# Mutating an antibody Fv against an Enterococcaceae glutaredoxin domain-containing protein

Target sequence: MKTQQLTIYTRPTCLDCQDLKLFLNENNVAYLLKEVATGSQEEEELIALTGNRIVPTLHFQPKGLFKKAQLFTGFAANRQAIIKLLTLA

Starting Fv, heavy and light chains: VH: EVQLVESGGGLVQPGGSLRLSCAASEFTISGYVMSWVRQAPGKGLEWVSVIKGNGNTNYADSVKGRFTISRDNSKNTLYLQMNSLRAEDTGVYYCARLFTRIIYYWGQGTLVTVSS VL: DIQMTQSPSSLSASVGDRVTITCQASQDINLRLNWYQQKPGKAPKLLIFDASFLRTGVPSRFSASGSGTDFTFTISSLQPEDIATYYCHQDKNLRTTFGQGTRLEIK

This is the structural model for those sequences.
Amino acid sequence: MKTQQLTIYTRPTCLDCQDLKLFLNENNVAYLLKEVATGSQEEEELIALTGNRIVPTLHFQPKGLFKKAQLFTGFAANRQAIIKLLTLA
Amino acid sequence: EVQLVESGGGLVQPGGSLRLSCAASEFTISGYVMSWVRQAPGKGLEWVSVIKGNGNTNYADSVKGRFTISRDNSKNTLYLQMNSLRAEDTGVYYCARLFTRIIYYWGQGTLVTVSS
Amino acid sequence: DIQMTQSPSSLSASVGDRVTITCQASQDINLRLNWYQQKPGKAPKLLIFDASFLRTGVPSRFSASGSGTDFTFTISSLQPEDIATYYCHQDKNLRTTFGQGTRLEIK
Repeated sequence: MKTQQLTIYTRPTCLDCQDLKLFLNENNVAYLLKEVATGSQEEEELIALTGNRIVPTLHFQPKGLFKKAQLFTGFAANRQAIIKLLTLA
Repeated sequence: EVQLVESGGGLVQPGGSLRLSCAASEFTISGYVMSWVRQAPGKGLEWVSVIKGNGNTNYADSVKGRFTISRDNSKNTLYLQMNSLRAEDTGVYYCARLFTRIIYYWGQGTLVTVSS
Repeated sequence: DIQMTQSPSSLSASVGDRVTITCQASQDINLRLNWYQQKPGKAPKLLIFDASFLRTGVPSRFSASGSGTDFTFTISSLQPEDIATYYCHQDKNLRTTFGQGTRLEIK
């Protein structure tokens, strides 16, 4: 079983979102994709999660009890932190 | 821990062939970007070849046409087939796993000596 | 291919000294520059990625900076275990290249 789940919220025309998908696929990182359209259920989920509709948003949910979820708003702005998280041994 | 263990190095005459192997453990190589990097005695590091998760390959100009990178997913093993070897191919060959083109994991290396 | 030029080729310093190594790329590589340490007889290991970010577990005496074409690597207080050759490495594309290395010795 995986030790955490990654969900990404994206829009098709978002360049930072396209870069995130390429990055995750290139590095064999599994994720659940949620495409965000104006007024959609996915947009409502994103707003409930973050308080805004900014994409891409990465939501890491660890499976362990007492482990904190991590949120990143933007891929390029958080590239290094995301790399560190994904390369923990 | 991720481990990469190279084997298959040795002494070979110019014009000969060798196949290097890199056994991977603690991960499945099929989806990862893997690479070979070499180091001539007393010299610096030189990238040799890369294979992407989708199977696409690329080679340094110095080895193109003579070396072939491949993997066998059933054995979880990366290979470097080296043909038409030259003295300048002498060196330690490292297996590597990349993360976003950064070399995060290195093997211990295997020595290839090409000598008359 | 992108050429990487590293200075100096070798360096001798005392324990406690500040050590600085530079690396210059032949074209703009943005932040796609990494630093590796290779101790004698060992495989290289990654210290710093994306020009300035320490790999988890790397001591804080190591740091780096730069962007574009000019990059700097620093050891703030040299320790005996830092005897190694240090390499810069560009990963702007899959055809990656290394600097020629800087051999660091302790006086």

The target is a glutaredoxin domain-containing protein from Enterococcaceae, possibly just one domain of it. Residues are numbered sequentially along each chain, not by an antibody scheme. All structures and binding outcomes here are computed, not measured.

The site is mostly helical. Target Phe23, Ile83 and Leu86 offer hydrophobic surface, alongside polar Asn27, Gln80 and Thr87 and charged Glu26, Arg79 and Lys84. Loops contribute Asn28, Val29 and Leu88. The Fv approaches mainly through CDR-H3 and CDR-L2. Each variant adds one mutation to the current lead, initially the starting Fv.

## Light-chain D50N

Light-chain Asp50, in CDR-L2, forms a salt bridge with target Arg79 and both hydrogen-bonds to and rests against Gln80. The D50N variant's predicted affinity sinks far below the current lead's.

No reliable binding pose emerges. Asparagine keeps aspartate's shape but lacks its charge, which suggests that the salt bridge matters.

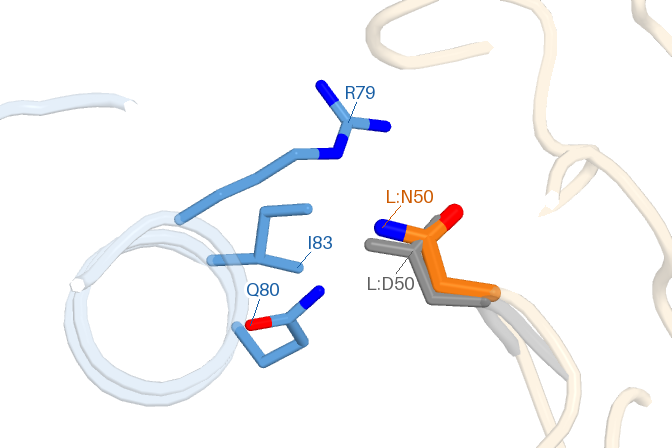
Light-chain D50N overlaid on the lead's pose near target Arg79, Gln80 and Ile83, with the old side chain gray, the new one orange and target residues blue. Here and below, any dashes link polar atoms that lie close in one sampled model; only those that persist from model to model count as bonds in the text.

## Heavy-chain T100A

Heavy-chain Thr100, in CDR-H3, lies against target Phe23, Arg79 and Ile83, hydrogen-bonds to Arg79, and makes a backbone hydrogen bond to Asn27. The modelled interface for T100A is likely better than the lead's.

Alanine gives up Arg79 but keeps the other contacts, and neighboring heavy-chain Phe99 now reaches target Val29. A small nonpolar side chain may let the loop settle more closely. T100A is carried forward into the current lead.

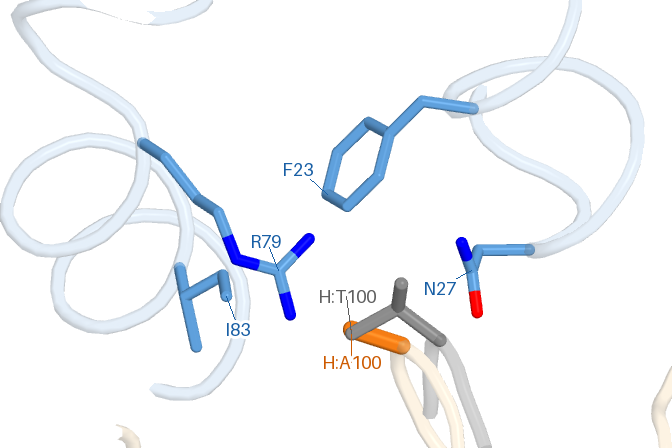
Heavy-chain T100A with target Phe23, Asn27, Arg79 and Ile83.

## Heavy-chain A100S

Heavy-chain Ala100 touches target Phe23 and Ile83, and its backbone bonds to Asn27. With A100S applied, predicted binding is reduced.

Serine restores a hydrogen bond to Arg79 but loses Ile83. The polar bond apparently does not repay the lost hydrophobic contact.

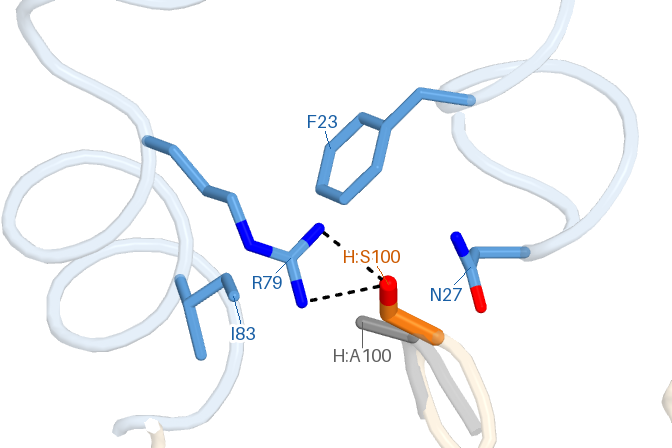
Heavy-chain A100S with target Phe23, Asn27, Arg79 and Ile83.

## Heavy-chain A100V

A100V adds branched hydrophobic bulk where heavy-chain Ala100 meets target Phe23 and Ile83. The variant's computed affinity falls far below the lead's.

The complex cannot be modelled with confidence. Crowding is plausible, but similarly sized threonine does fit, perhaps because its hydroxyl can bond to Arg79.

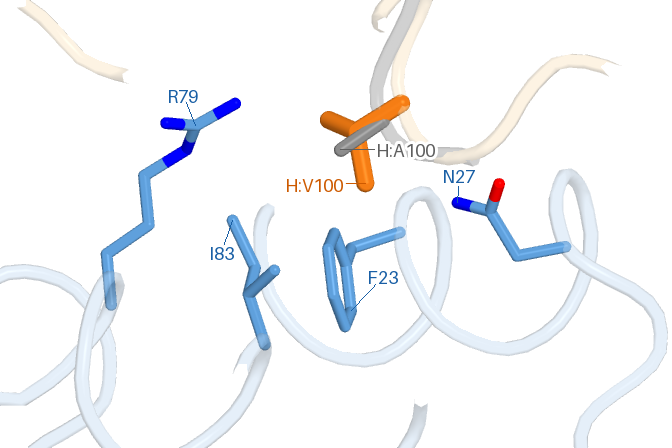
Heavy-chain A100V with target Phe23, Asn27, Arg79 and Ile83.

## Light-chain F53R

Light-chain Phe53, in CDR-L2, rests on target Gln80. The predicted interface for F53R is about as good as the lead's.

Arginine contacts Gln80 and Lys84, bringing like charges together. Heavy-chain Arg101 gains a salt bridge to target Glu26, and heavy-chain Gly31 a backbone hydrogen bond to Asn28. Heavy-chain Tyr32 leaves Asn28, heavy-chain Tyr104 leaves Ile83, and light-chain Asp50's bond to Gln80 becomes a backbone one. Gains and losses seem to cancel, and the lead keeps Phe53.

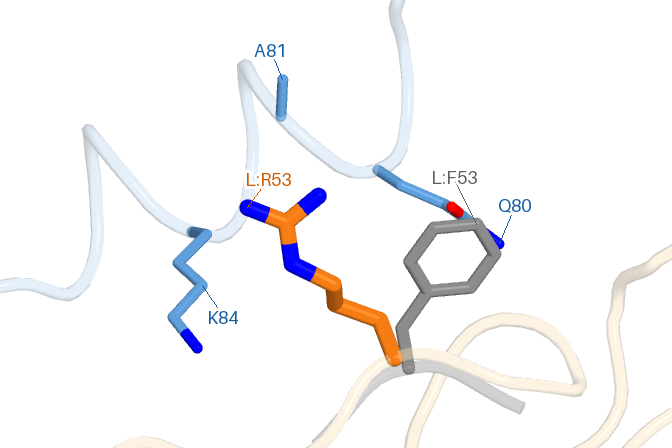
Light-chain F53R with target Gln80, Ala81 and Lys84.

## Light-chain R32W

Light-chain Arg32, in CDR-L1, sits close to target Arg79, another positive charge. With R32W applied, binding is expected to weaken.

Tryptophan removes the charge pairing and lies against Arg79, so the contacts do not explain the decline.

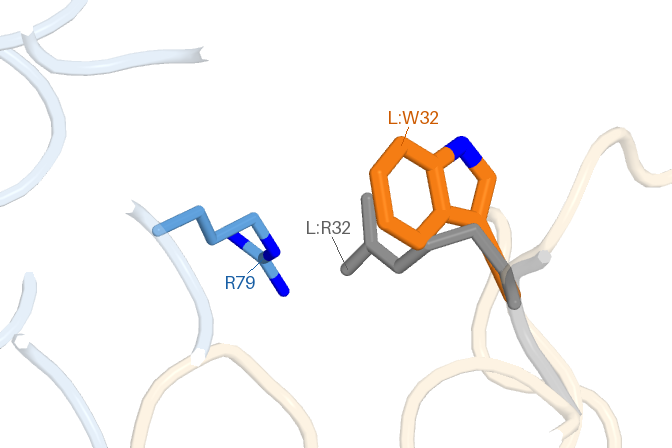
Light-chain R32W with target Arg79.

## Light-chain D50Y

D50Y puts an aromatic ring in place of light-chain Asp50, the partner of target Arg79 and Gln80. The variant's predicted affinity drops far below the lead's.

No dependable pose is found. Bulk may contribute, but the loss shared with asparagine is the negative charge.

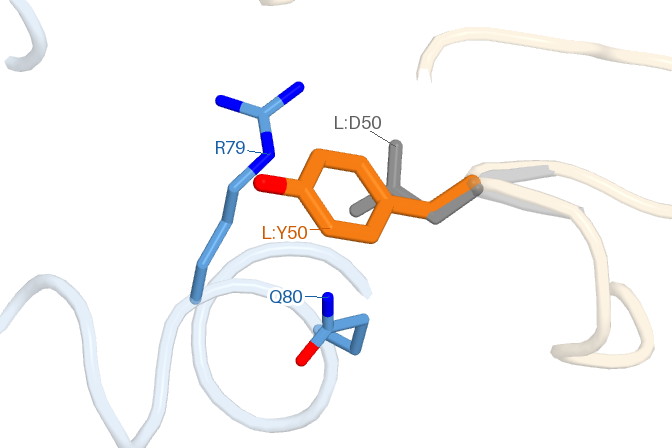
Light-chain D50Y overlaid on the lead's pose near target Arg79 and Gln80.

## Light-chain F53L

F53L swaps the light-chain ring resting on target Gln80 for a shorter, branched side chain. The modelled interface is much worse than the lead's.

Leucine still touches Gln80, and light-chain Asp50 gains a backbone bond to it. However, light-chain framework residue Phe49 loses Gln80 and Lys84, and heavy-chain Tyr104 loses Ile83. Phenylalanine and arginine both have long reach and a flat end, which may help keep Phe49 seated.

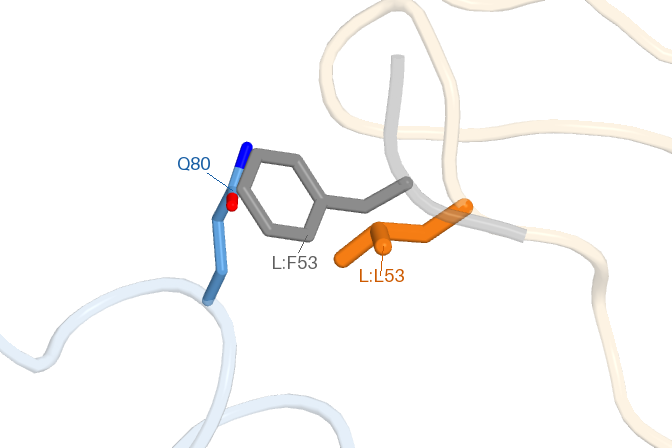
Light-chain F53L with target Gln80.

## Heavy-chain I102Y

Heavy-chain Ile102, in CDR-H3, only grazes target Arg79 and Ile83. With I102Y applied, predicted binding is reduced.

Tyrosine settles against Ile83, and heavy-chain Tyr104 gains a hydrogen bond to the backbone of target Thr87. Yet Tyr104 loses Ile83 and heavy-chain Phe99 loses Val29, so the ring seems to make its contact by displacing its neighbors.

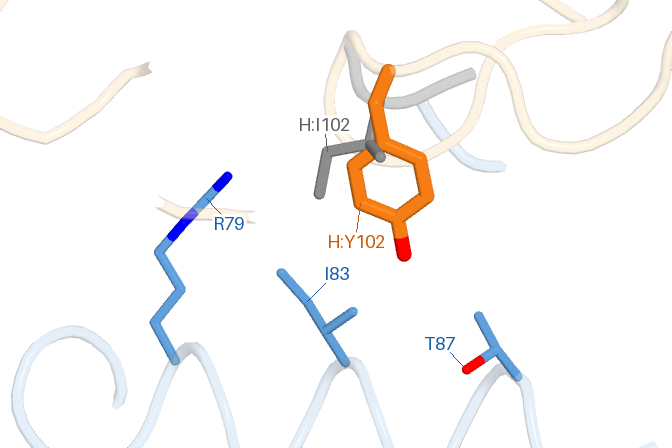
Heavy-chain I102Y with target Arg79, Ile83 and Thr87.

## Heavy-chain F99L

Heavy-chain Phe99, in CDR-H3, spans target Phe23, Asn27, Val29, Ile83, Leu86 and Thr87. The F99L variant's computed affinity slips below the lead's.

Leucine retains only Asn27. Heavy-chain Tyr104 also loses Ile83, and light-chain Thr56 loses Leu88. Leucine is probably too small to fill this largely hydrophobic pocket.

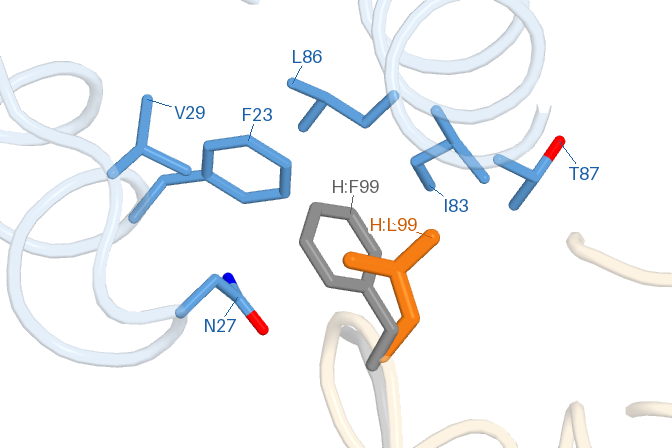
Heavy-chain F99L with target Phe23, Asn27, Val29, Ile83, Leu86 and Thr87.

## Heavy-chain F99W

F99W enlarges the heavy-chain ring lying among target Phe23, Val29, Ile83 and Leu86. The predicted interface is far worse than the lead's.

The variant has no convincing pose. A pocket that leucine underfills may still be too tight for tryptophan's double ring.

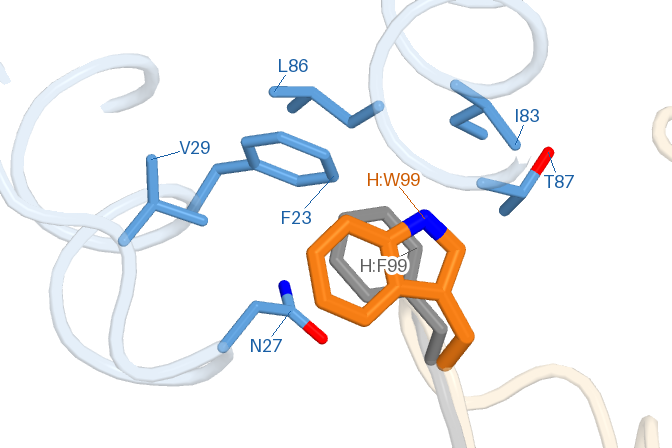
Heavy-chain F99W with target Phe23, Asn27, Val29, Ile83, Leu86 and Thr87.

## Light-chain R32Y

R32Y replaces light-chain Arg32, beside target Arg79, with a neutral aromatic residue. Binding is predicted to weaken.

Tyrosine only brushes Arg79. As with tryptophan, removing the apparent repulsion brings no net benefit.

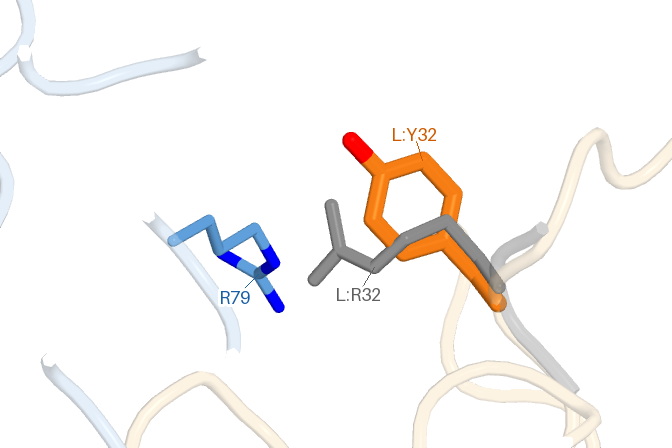
Light-chain R32Y with target Arg79.

## Heavy-chain A100R

A100R places a long, charged side chain where heavy-chain Ala100 touches target Phe23 and Ile83. The variant's expected affinity lies far below the lead's.

Its pose is uncertain. Arginine would presumably crowd this spot while bringing positive charge near target Arg79.

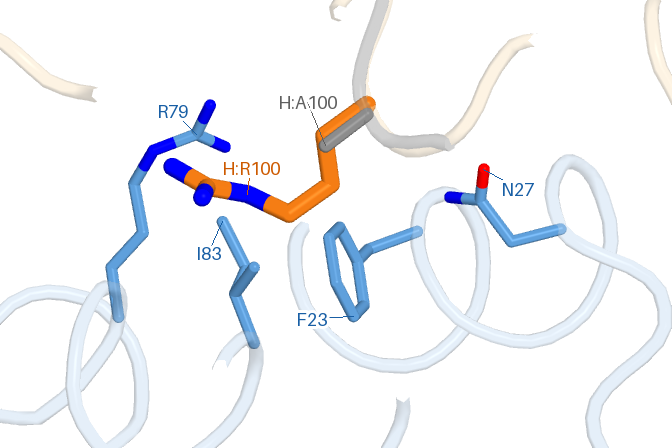
Heavy-chain A100R overlaid on the lead's pose near target Phe23, Asn27, Arg79 and Ile83.

## Heavy-chain F99Y

F99Y adds a hydroxyl to the heavy-chain ring that contacts target Phe23, Val29, Leu86 and their neighbors. The modelled interface is much poorer than the lead's.

No trustworthy pose results. The hydroxyl may lack room or a bonding partner, consistent with a pocket closely matched to phenylalanine.

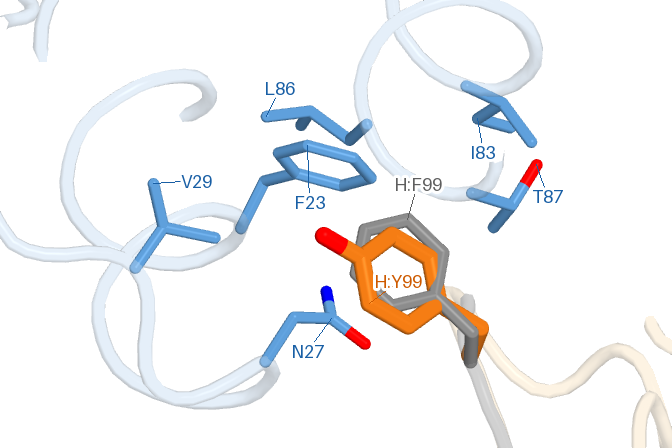
Heavy-chain F99Y with target Phe23, Asn27, Val29, Ile83, Leu86 and Thr87.

## Heavy-chain A100I

A100I offers target Phe23 and Ile83 more hydrophobic surface than heavy-chain Ala100 does. With it applied, predicted binding is greatly reduced.

As with valine, no clear pose emerges. Nonpolar character seems useful here only when the side chain is very small.

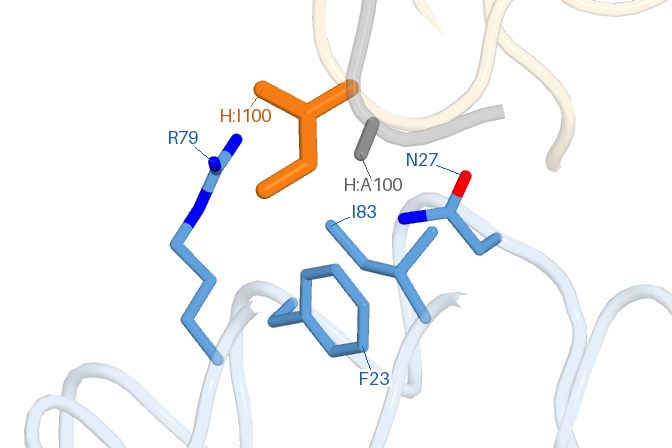
Heavy-chain A100I with target Phe23, Asn27, Arg79 and Ile83.

## Light-chain R32V

R32V shortens and neutralizes light-chain Arg32, the neighbor of target Arg79. The variant's computed affinity falls below the lead's.

Valine makes no consistent target contact, and a gained salt bridge between heavy-chain Arg101 and target Glu26 evidently does not compensate. Arginine may provide something that neither rings nor a short side chain replace.

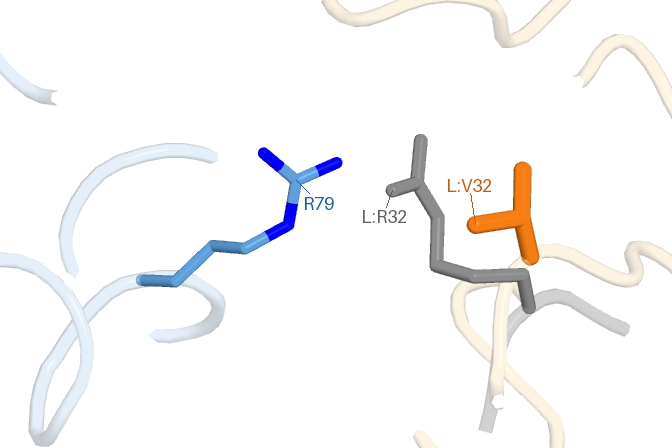
Light-chain R32V with target Arg79.

## Heavy-chain Y104Q

Heavy-chain Tyr104, in CDR-H3, lies against target Ile83 and Thr87. The predicted interface for Y104Q is better than the lead's.

Glutamine keeps only Thr87. Heavy-chain Arg101 gains the salt bridge to target Glu26, while heavy-chain Tyr32 loses Asn28. A slimmer, flexible side chain may let CDR-H3 sit more comfortably. The bridge alone is an unlikely explanation, since it also appears with F53R and R32V. Y104Q joins T100A in the current lead.

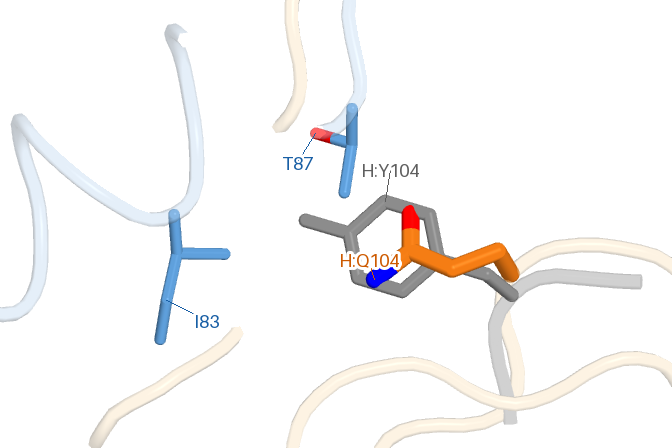
Heavy-chain Y104Q with target Ile83 and Thr87.

## Light-chain R32S

In this lead, light-chain Arg32 rests against target Arg79 despite their like charges. With R32S applied, binding is expected to weaken sharply.

Serine has no lasting contact with the target. Arginines can stack their flat ends, and light-chain Asp50 may offset the charge. That could account for the preference for Arg32 over every substitute tried, but it remains an inference.

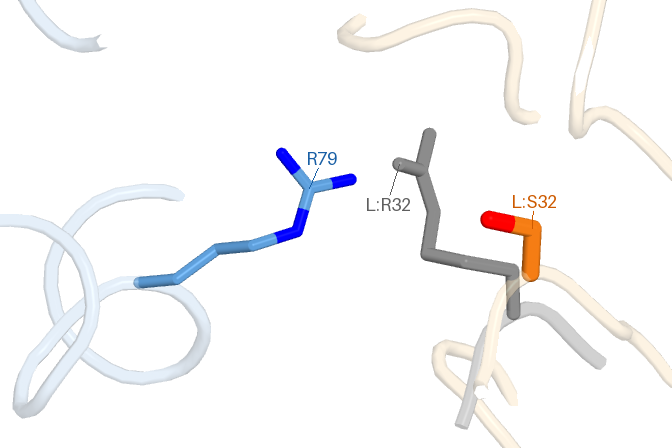
Light-chain R32S with target Arg79.

## The resulting design

The best design overall carries heavy-chain T100A and Y104Q. Its predicted binding is far better than the starting Fv's, with moderate confidence in the modelled interface.

Final sequence: VH: EVQLVESGGGLVQPGGSLRLSCAASEFTISGYVMSWVRQAPGKGLEWVSVIKGNGNTNYADSVKGRFTISRDNSKNTLYLQMNSLRAEDTGVYYCARLFARIIQYWGQGTLVTVSS VL: DIQMTQSPSSLSASVGDRVTITCQASQDINLRLNWYQQKPGKAPKLLIFDASFLRTGVPSRFSASGSGTDFTFTISSLQPEDIATYYCHQDKNLRTTFGQGTRLEIK

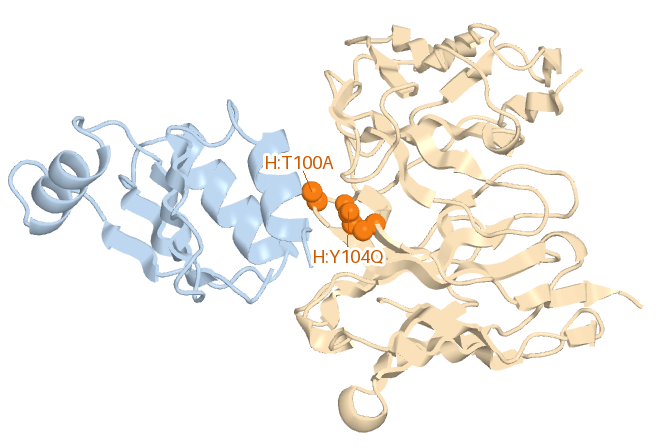
The whole final complex, with the target pale blue, the Fv pale orange and the side chains that differ from the start as orange spheres.

## What this target wants from a binder

The predictions favor a closely fitted CDR-H3 over the hydrophobic patch around target Phe23 and Ile83. Heavy-chain position 99 calls for phenylalanine, with smaller, larger and hydroxylated replacements all faring worse. Position 100 favors alanine, whose backbone bonds to target Asn27. Position 104 prefers glutamine to tyrosine against target Thr87, and heavy-chain Arg101 pairs with target Glu26.

On the light chain, the predictions favor negatively charged Asp50 facing target Arg79 and Gln80, with Arg32 retained despite its charge. Position 53 accepts phenylalanine or arginine over Gln80. Light-chain Phe49 covers target Gln80, Ile83 and Lys84, and the backbone of light-chain Leu54 bonds to Lys84, though neither position is tested by mutation.

The modelled results argue against neutralizing light-chain Asp50, placing leucine at light-chain position 53, or adding bulk at heavy-chain positions 99, 100 and 102. They also caution against judging a mutation by one new contact or one relieved charge pairing, because on this surface the fit of the neighboring residues appears to matter as much.